# Fitting antibody side chains to a bacterial sulfurtransferase

A surface that mixes acidic, basic and nonpolar groups poses an awkward chemical problem: a binder must cover the greasy parts without burying charges that have no partner. The target here, a bacterial sulfurtransferase, presents such a mixture across helices, loops and a short stretch of strand. The binder is an antibody Fv.

Target sequence: MALEVNGKTVEVTENGYLVNQEDWTEAVGQAVADADKLEMTEKHWDIVNYLRDAHFNEGGAEPNERTIMKEMSKKWGAKASSKDMYNMFPGMPSKQGRKIAGLSQSTRKGGY

Starting design: VH: QVQLQESGPGLVKPSQTLSLTCSFSGFSLSSSSLAFGWIRQPSGKGLEWLAYIASSGSTFYNPSLKSRLTISKDTSKNQVSLKITSVTAADTAVYFCARHRNGILLYWGQGTLVTVSS VL: DIQMTQSTSSLSASVGDRVTITCRASQRIYHSLAWYQQKPGKAVKLLIYYVSNLQSGVPSRFSGSGSGTDYTLTISSLQQEDFATYFCQQDLGAVETFGQGTKLEIK

In silico complex, binder last:
């Protein structure tokens, strides 16, 4: 499958993950979110950017839902509940957020 | 109050192109960054998703029909359109447009019947 | 494509009954599940989104539940206006699919 981003064809898997992580830009991330029919907000991008930071700057770390909620609660100055996360990411932040972040499909159990 | 209304030809001959228009009121595409979908229902059958156009203008199609479908928006006219090329009797259905948000079809039009017949 | 199966095509029930309609996905859909109501001559109406969230203006007798591959819509005390066809829908990824529908008829 492929997405069209600023006139460039970007390859994705059947499940919408980037085939080539180096293709990622914020515009590519937006196109992946559009394919998931997800309306992106500043808080969505906070989670996506956190996942990218963990991957590139923390040895490929894959934060779980609890870790994401904890870090976003700190960043936003208000509790980020499990319900808030499902309302933002129906496919879960740790899975759908990784897809939008241009990272490979998670190998973690118990999700997406 | 958001309202959507489909408009179509009623009758189309096989091999022709089916053109559908969805007119909406209660908001402007240019002012609200809205997303829309098209769904159809053959007589006595279930619902089949056809196409989606994101607020960004990105388009997505049902893979089984992809080469035949084109969805577009015209923000100056508050319209969303769908074209289906090379129609057959299998394309006879009621066609719905819908306001789409976060994987949800929030508001639907009442539908327009299109019959493909010689 | 993810197949959505509503094993019952029609149900007969009486006003006041508790009704449960089921929907099964061919794979996990991670809460990407909605329920719609269709009546002849009327626009299709969203009832439930993200498995269990009640859409504004939908009566509280409607509820949804489920996880993994198995999901249900429940009407706690059936009313005359609830006789309709009910569809489940998944929206995981780009391709959307609907169940075949369950027609709820007066007994």
């Amino acid at each position: 499958m492929a997405l069209e981003v600023n006139g460039k064809t970007v390859e994705v898997t059947e499940n919408g993950y980037l085939v080539n992580q180096e293709d990622w830009t914020e515009a590519v991330g937006q196109a992946v979110a559009d394919a998931d029919k997800l309306e992106m907000t500043e808080k969505h991008w906070d989670i996506v950017n956190y996942l990218r930071d963990a991957h590139f700057n923390e040895g490929g770390a894959e934060p779980n839902e609890r870790t994401i909620m904890k870090e976003m609660s700190k960043k936003w100055g208000a509790k980020a509940s499990s319900k808030d996360m499902y309302n933002m990411f129906p496919g879960m932040p740790s899975k759908q957020g990784r897809k939008i972040a241009g990272l490979s499909q998670s190998t973690r159990k118990g999700g997406y | 109050q958001v309202q959507l209304q489909e408009s179509g030809p009623g009758l189309v001959k096989p091999s022709q192109t089916l053109s559908l228009t969805c007119s909406f009121s209660g908001f402007s595409l240019s002012s609200s960054s809205l997303a829309f979908g098209w769904i159809r229902q053959p007589s006595g059958k279930g619902l089949e998703w056809l196409a989606y156009i994101a607020s960004s203008g990105s388009t997505f199609y049902n893979p089984s029909l992809k080469s035949r479908l084109t969805i577009s928006k015209d923000t100056s006219k508050n319209q969303v359109s769908l074209k289906i090329t090379s129609v057959t009797a299998a394309d006879t259905a009621v066609y719905f447009c819908a306001r789409h948000r976060n994987g949800i079809l929030l508001y639907w039009g009442q539908g327009t019947l299109v019959t493909v017949s010689s | 494509d993810i197949q959505m199966t509503q094993s019952t095509s029609s149900l007969s029930a009486s006003v006041g009954d508790r009704v449960t309609i089921t929907c099964r996905a061919s794979q996990r859909i991670y809460h990407s599940l909605a329920w719609y109501q269709q009546k002849p001559g009327k626009a299709v109406k969203l009832l439930i989104y993200y498995v269990s969230n009640l859409q504004s203006g939908v009566p509280s007798r409607f509820s949804g539940s489920g996880s993994g591959t198995d999901y249900t819509l429940t009407i706690s005390s059936l009313q005359q206006e609830d006789f309709a066809t009910y569809f489940c829908q998944q929206d995981l990824g780009a391709v959307e699919t609907f169940g075949q529908g369950t027609k709820l008829e007066i007994k």

All structures and binding effects described here come from computation, and none has been measured. Residues are numbered sequentially along each chain, not by an antibody scheme. Each candidate is made from, and compared with, the best design so far, called the template.

## 1. Heavy-chain p.Phe60Asn + p.Arg101Asn

Heavy-chain p.Phe60Asn + p.Arg101Asn scores below the starting design. Small amides replace an aromatic ring in CDR-H2 and a positive charge in CDR-H3. Neither design settles into a reliable position on the target, so contacts cannot explain the difference.

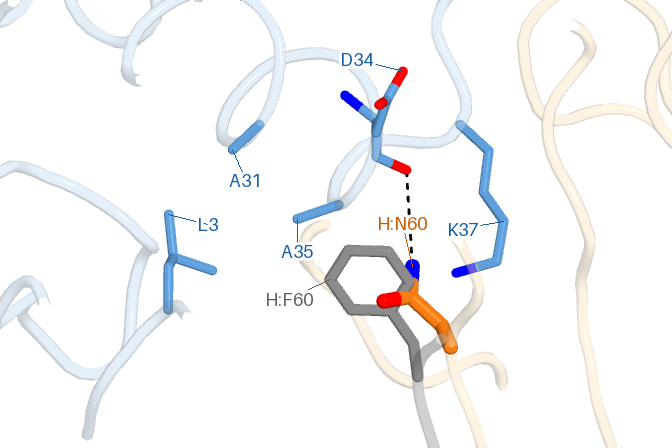
Heavy-chain p.Phe60Asn near target Asp34, Ala35 and Lys37, with the old side chain in gray, the new one in orange and target residues in blue. Here and below, any dashes link polar atoms that lie close in one sampled model; a bond that most other predictions lack is treated as absent in the text.

## 2. Light-chain p.Glu96Asp

With light-chain p.Glu96Asp, predicted affinity falls. This CDR-L3 residue keeps its negative charge but loses one methylene of reach. The binding arrangement remains uncertain, leaving the cause open, and the starting design stays as the template.

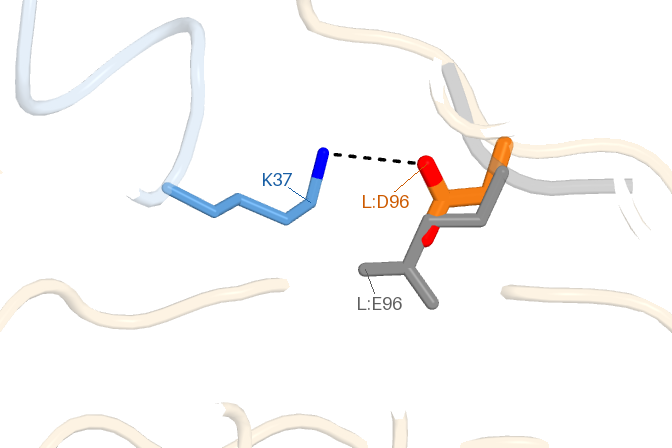
Light-chain p.Glu96Asp beside target Lys37.

## 3. Heavy-chain p.Phe60Gly + light-chain p.Asp91Thr

Heavy-chain p.Phe60Gly + light-chain p.Asp91Thr underperforms in silico. One change removes a CDR-H2 side chain, and the other neutralizes a CDR-L3 acid. There is again no dependable model of the complex, and neither change can be singled out.

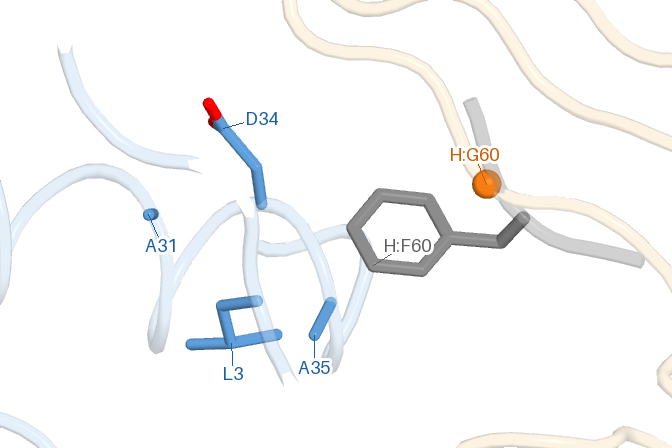
Heavy-chain p.Phe60Gly with target Leu3, Ala31, Asp34 and Ala35.

## 4. Heavy-chain p.Arg101Tyr

The candidate carrying heavy-chain p.Arg101Tyr is predicted to bind far more tightly and becomes the template. The Fv now takes up a well-defined position, with the new CDR-H3 tyrosine lying against target Glu39.

Charge alone would recommend arginine beside a glutamate. The result suggests that shape matters more here: a flat ring can rest against the glutamate's methylenes, and it has less flexibility to lose on binding.

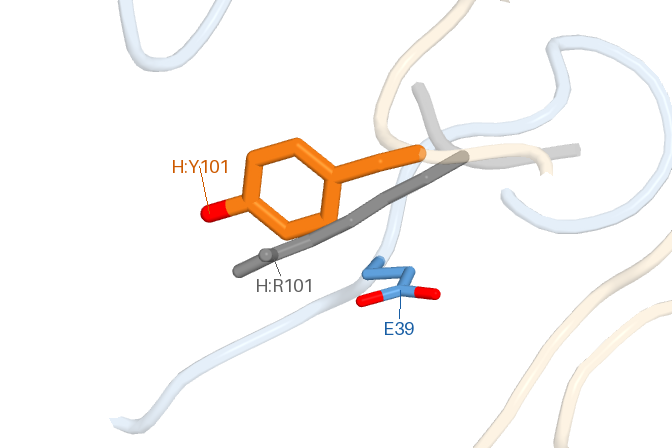
Heavy-chain p.Arg101Tyr next to target Glu39.

## 5. Light-chain p.Ser52Gly

Predicted affinity falls sharply with light-chain p.Ser52Gly. The CDR-L2 serine only grazes target Tyr86, and glycine makes no lasting contact. Elsewhere, light-chain Tyr30 loses its packing against target Gly91, Met92 and Lys95, although heavy-chain Asn102 gains a backbone hydrogen bond with target Lys37. Glycine may loosen its loop and disturb neighboring CDR-L1, so a residue with little direct contact can still matter.

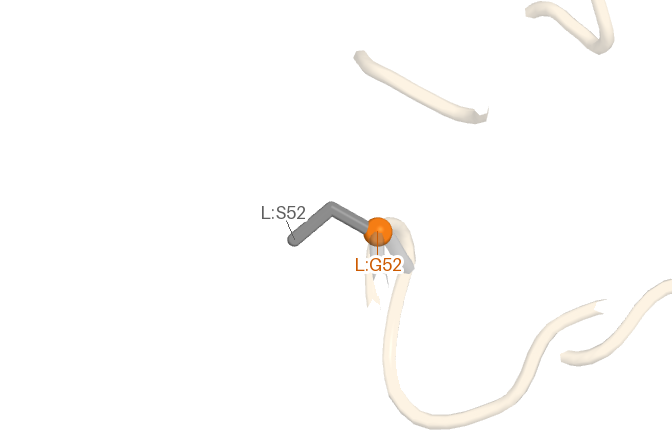
Light-chain p.Ser52Gly, with the old binder overlaid on the new pose and no target residue near enough to draw.

## 6. Heavy-chain p.Tyr52Phe

Heavy-chain p.Tyr52Phe scores about level with the template and is not carried forward. Either ring at this CDR-H2 position rests against target Lys37, so the hydroxyl appears dispensable. The salt bridge from light-chain Glu96 to that lysine also disappears, which hints that it contributes little overall.

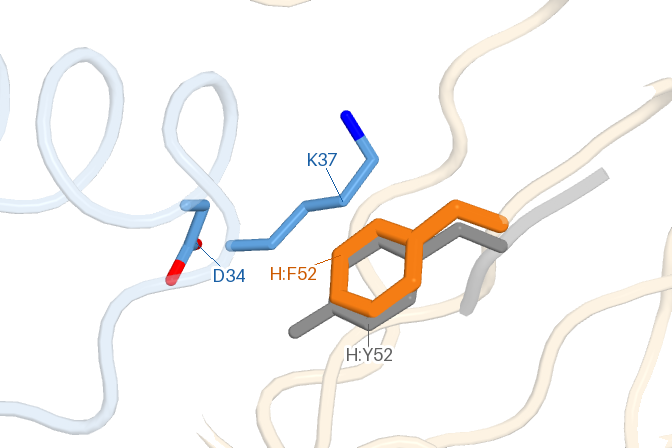
Heavy-chain p.Tyr52Phe with target Asp34 and Lys37.

## 7. Heavy-chain p.Ser58Trp + light-chain p.Val95Asp

Heavy-chain p.Ser58Trp + light-chain p.Val95Asp is expected to be a much weaker binder. In the template, the CDR-H2 serine touches and hydrogen-bonds to target Asp34, while the CDR-L3 valine brushes target Lys37. The candidate cannot be placed reliably. A bulky indole may fit poorly beside the aspartate, or the added charge may be unwelcome, and the pair does not separate these possibilities.

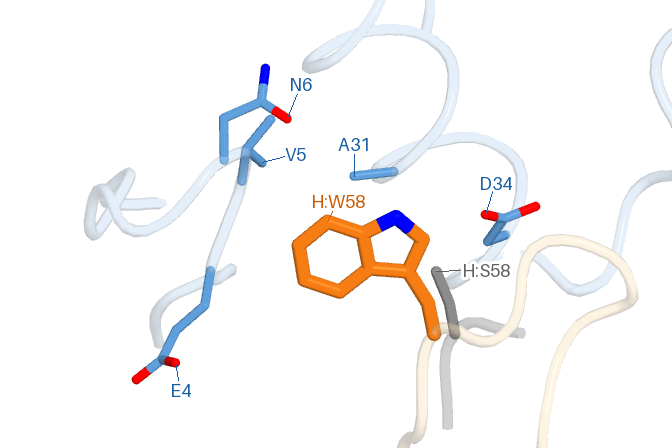
Heavy-chain p.Ser58Trp among target Glu4, Val5, Ala31 and Asp34.

## 8. Light-chain p.Asn53Leu + p.Glu96Arg

Light-chain p.Asn53Leu + p.Glu96Arg scores far below the template. The original CDR-L2 asparagine lightly touches target Lys83, Tyr86 and Asn87, and the CDR-L3 glutamate lies against target Lys37 in a salt bridge. After the changes, no clear binding arrangement emerges. Repulsion between the arginine and target Lys37 is a plausible cause, though the leucine may also contribute.

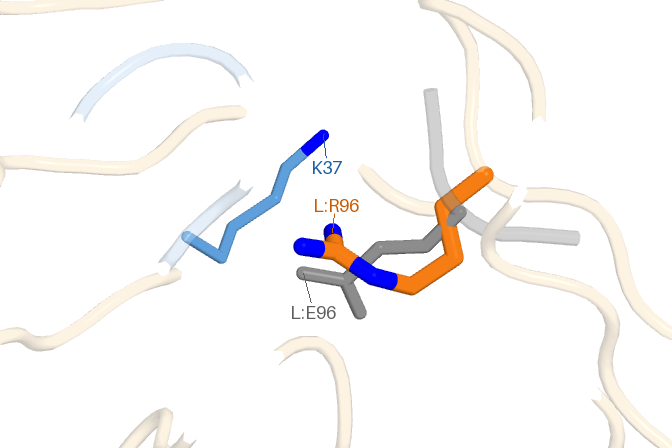
Light-chain p.Glu96Arg beside target Lys37.

## 9. Light-chain p.Tyr50Trp + p.Val95Ala

With light-chain p.Tyr50Trp + p.Val95Ala, the Fv is predicted to bind more weakly. The CDR-L2 tyrosine covers target Tyr86, Asn87 and Pro90, whereas tryptophan, despite its size, covers only the last two. In CDR-L3, alanine gives up valine's faint contact with target Lys37. Either loss could account for the decline.

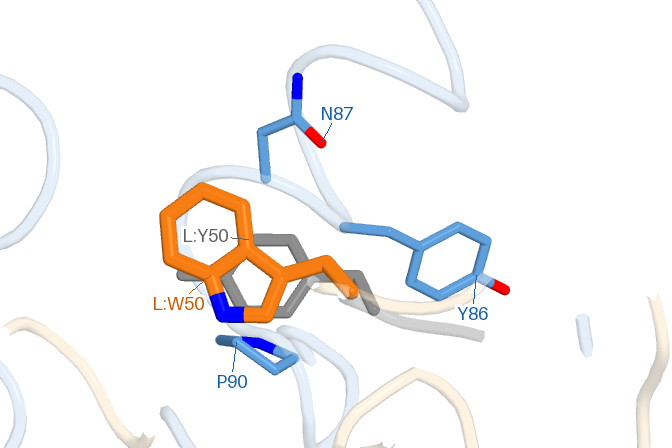
Light-chain p.Tyr50Trp with target Tyr86, Asn87 and Pro90.

## 10. Light-chain p.His31Arg + p.Leu92Phe

Light-chain p.His31Arg + p.Leu92Phe underperforms the template in silico. The CDR-L1 histidine sits against target Tyr86, Pro90 and Met92 and shares a backbone hydrogen bond with the proline, which arginine scarcely reaches. In CDR-L3, phenylalanine trades a slight touch on target Gly91 for packing against target Tyr112.

Heavy-chain Asn102 gains contact with target Leu38, but light-chain Tyr30 leaves target Gly91 and Met92, and heavy-chain Gly103 loses its backbone bond to target Lys37. The new contacts apparently do not repay these losses.

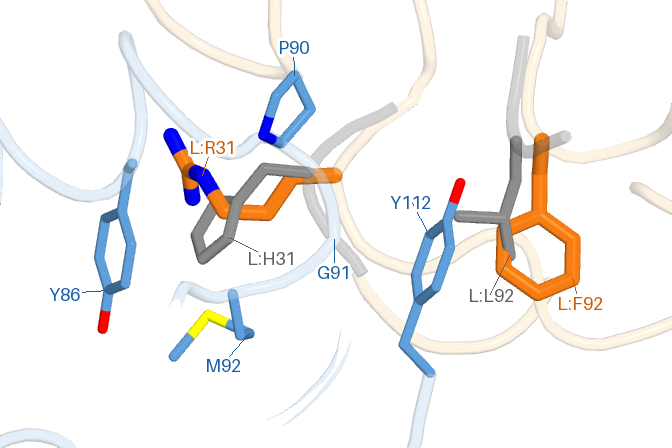
Light-chain p.His31Arg + p.Leu92Phe with target Tyr86, Pro90, Gly91, Met92 and Tyr112.

## 11. Heavy-chain p.Ser30Asp + light-chain p.Tyr30Gly

Predicted affinity falls with heavy-chain p.Ser30Asp + light-chain p.Tyr30Gly. The CDR-H1 position has no persistent target contact before or after. Removing the CDR-L1 ring erases its packing against target Gly91, Met92 and Lys95, and adjacent light-chain His31 loses both its packing and its backbone bond with target Pro90. The missing ring is the likelier cause, although it is not tested alone.

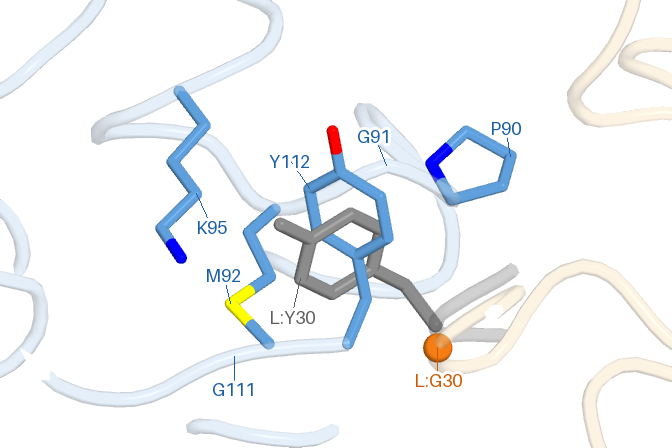
Light-chain p.Tyr30Gly near target Pro90, Gly91, Met92 and Lys95.

## 12. Heavy-chain p.Ser56Met + p.Phe60Lys

Heavy-chain p.Ser56Met + p.Phe60Lys is expected to be a far weaker binder. In the template's CDR-H2, the serine hydrogen-bonds to target Asp34, and the phenylalanine lies over target Asp34 and Ala35. The candidate has no trustworthy placement. Methionine lacks the hydroxyl and lysine lacks the flat nonpolar face, so both may undermine the fit to this helix.

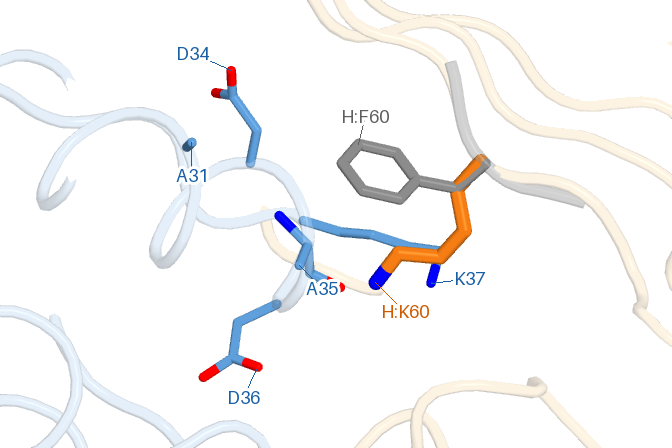
Heavy-chain p.Phe60Lys, overlaid on the earlier design's pose, near target Asp34, Ala35 and Asp36.

## 13. Light-chain p.Asp91Asn + p.Glu96Thr

Light-chain p.Asp91Asn + p.Glu96Thr outperforms the template in silico, and both changes are carried forward. The two original CDR-L3 acids each form a salt bridge with target Lys37. Now asparagine hydrogen-bonds to the backbone of target Asp36, and threonine only skims the lysine.

Burying a carboxylate means stripping away its water, and two acids close to the target's own acidic residues may cost more than their salt bridges return. The gain belongs to the pair, since neither change is tried alone.

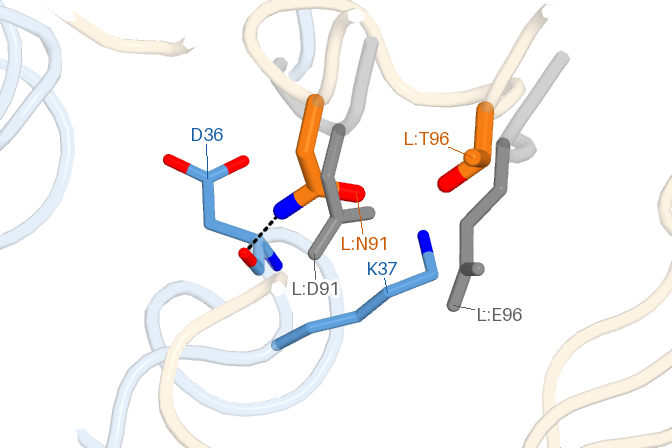
Light-chain p.Asp91Asn + p.Glu96Thr with target Asp36 and Lys37.

## 14. Heavy-chain p.Asn102Ser + light-chain p.Asn91Asp

With heavy-chain p.Asn102Ser + light-chain p.Asn91Asp, predicted affinity falls steeply. In the template, the CDR-H3 asparagine rests on target Glu39 and bonds to its backbone, while the CDR-L3 asparagine bonds to the backbone of target Asp36. The candidate's position is uncertain. Serine may be too short, and aspartate cannot donate a hydrogen bond as an amide does. However, earlier templates dock clearly with light-chain Asp91, so its return may not be the whole explanation.

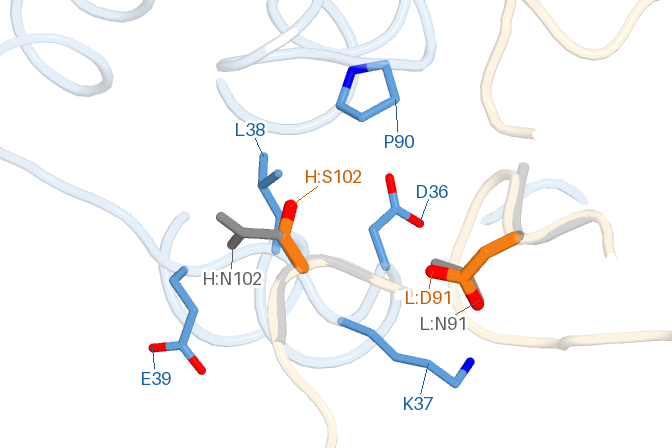
Heavy-chain p.Asn102Ser + light-chain p.Asn91Asp, overlaid on the earlier design's pose, near target Asp36, Lys37, Leu38 and Glu39.

## 15. Heavy-chain p.Ser58Arg + light-chain p.His31Val

Heavy-chain p.Ser58Arg + light-chain p.His31Val is expected to be a stronger binder and becomes the template. Where serine offers a hydrogen bond to target Asp34, arginine forms a salt bridge, lies along target Ala31 and bonds to the backbone of target Glu4. Valine keeps histidine's packing against target Tyr86 and Pro90, preserves the backbone bond to the proline and adds contact with target Tyr112. Both changes extend the interface, so either or both may help.

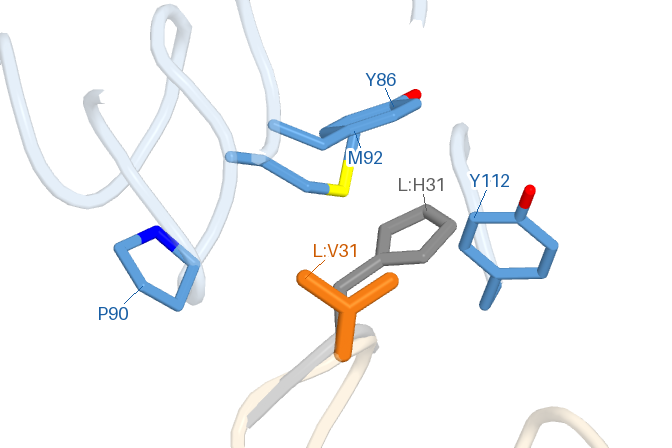
Light-chain p.His31Val with target Tyr86, Pro90, Met92 and Tyr112.

## 16. Heavy-chain p.Arg58Tyr

Heavy-chain p.Arg58Tyr scores far below the template. Tyrosine settles against target Asp34 and Ala35 but offers neither the salt bridge nor the bond to target Glu4. Heavy-chain Phe60 loses its contact with the same two helix residues, and heavy-chain Asn102 shifts its packing from target Glu39 to Leu38. This single change suggests that arginine's polar reach matters, and that a ring here competes with the nearby phenylalanine.

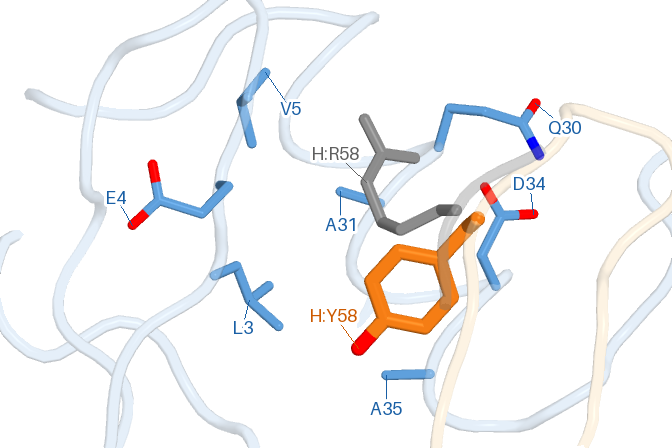
Heavy-chain p.Arg58Tyr among target Glu4, Ala31, Asp34 and Ala35.

## 17. Heavy-chain p.Ser56Thr + light-chain p.Leu92Phe

Predicted affinity is essentially unchanged by heavy-chain p.Ser56Thr + light-chain p.Leu92Phe, so the template stays. Threonine keeps the hydrogen bond to target Asp34 and adds packing there and on target Gln30. Phenylalanine presses against target Gly91, where leucine only grazes that residue and target Asp36. Heavy-chain Arg58 gains packing on target Asp34, while heavy-chain Asn102 loses it on target Glu39. These effects may be small or may cancel.

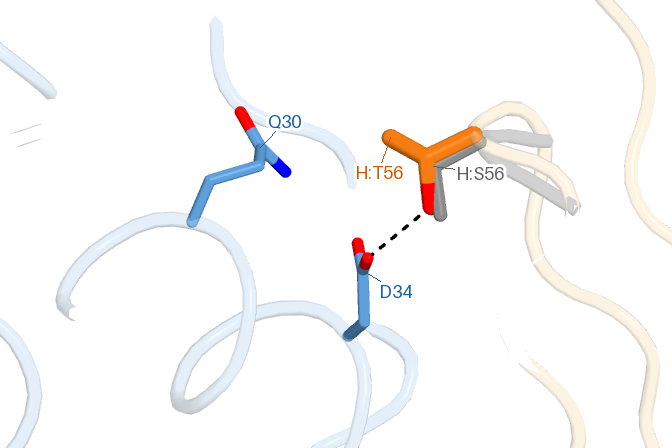
Heavy-chain p.Ser56Thr beside target Gln30 and Asp34.

## The resulting design

Candidate 15 is the best overall and scores far above the start, with a confidently modelled interface. It carries heavy-chain p.Ser58Arg + p.Arg101Tyr and light-chain p.His31Val + p.Asp91Asn + p.Glu96Thr.

Final sequence: VH: QVQLQESGPGLVKPSQTLSLTCSFSGFSLSSSSLAFGWIRQPSGKGLEWLAYIASSGRTFYNPSLKSRLTISKDTSKNQVSLKITSVTAADTAVYFCARHYNGILLYWGQGTLVTVSS VL: DIQMTQSTSSLSASVGDRVTITCRASQRIYVSLAWYQQKPGKAVKLLIYYVSNLQSGVPSRFSGSGSGTDYTLTISSLQQEDFATYFCQQNLGAVTTFGQGTKLEIK

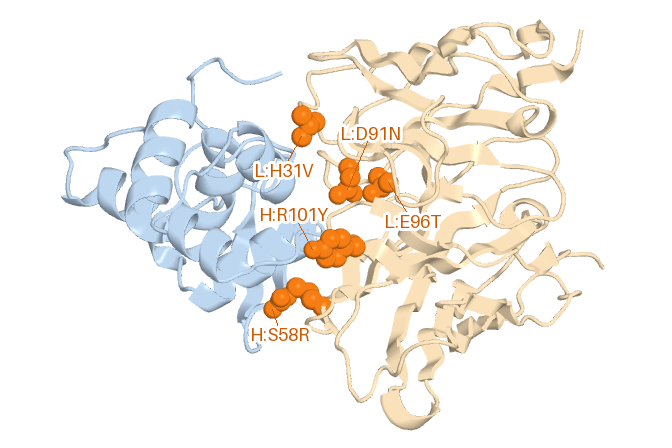
The whole final complex, with the target in pale blue, the binder in pale orange and side chains that differ from the start as orange spheres.

## What this target wants from a binder

Along the target loop from Asp36 to Glu39, the predictions favor ring packing and hydrogen bonds to the backbone. Heavy-chain Tyr101, against target Glu39, has the clearest support from a single change. Heavy-chain Trp49, Tyr52 and His100 surround target Lys37, with phenylalanine an acceptable substitute for that tyrosine, and the backbones of heavy-chain Gly103 and light-chain Ala94 bond to the same lysine. Amides suit heavy-chain 102 and light-chain 91, and the neutral light-chain pair Asn91 and Thr96 is preferred to two acids.

At target Asp34, the predictions favor a small hydroxyl side chain at heavy-chain 56, arginine at heavy-chain 58 and phenylalanine at heavy-chain 60. Around target Pro90, they favor light-chain Tyr30 and Tyr50, a compact light-chain Val31 that keeps its backbone bond, and light-chain Ser52 as a probable loop support.

The predictions disfavor glycine at light-chain 30 or 52, arginine at light-chain 31 or 96, large rings at heavy-chain 58 and loss of the ring at heavy-chain 60. Many of these preferences rest on paired changes and are less certain than those for heavy-chain Tyr101, heavy-chain Arg58 and light-chain Ser52.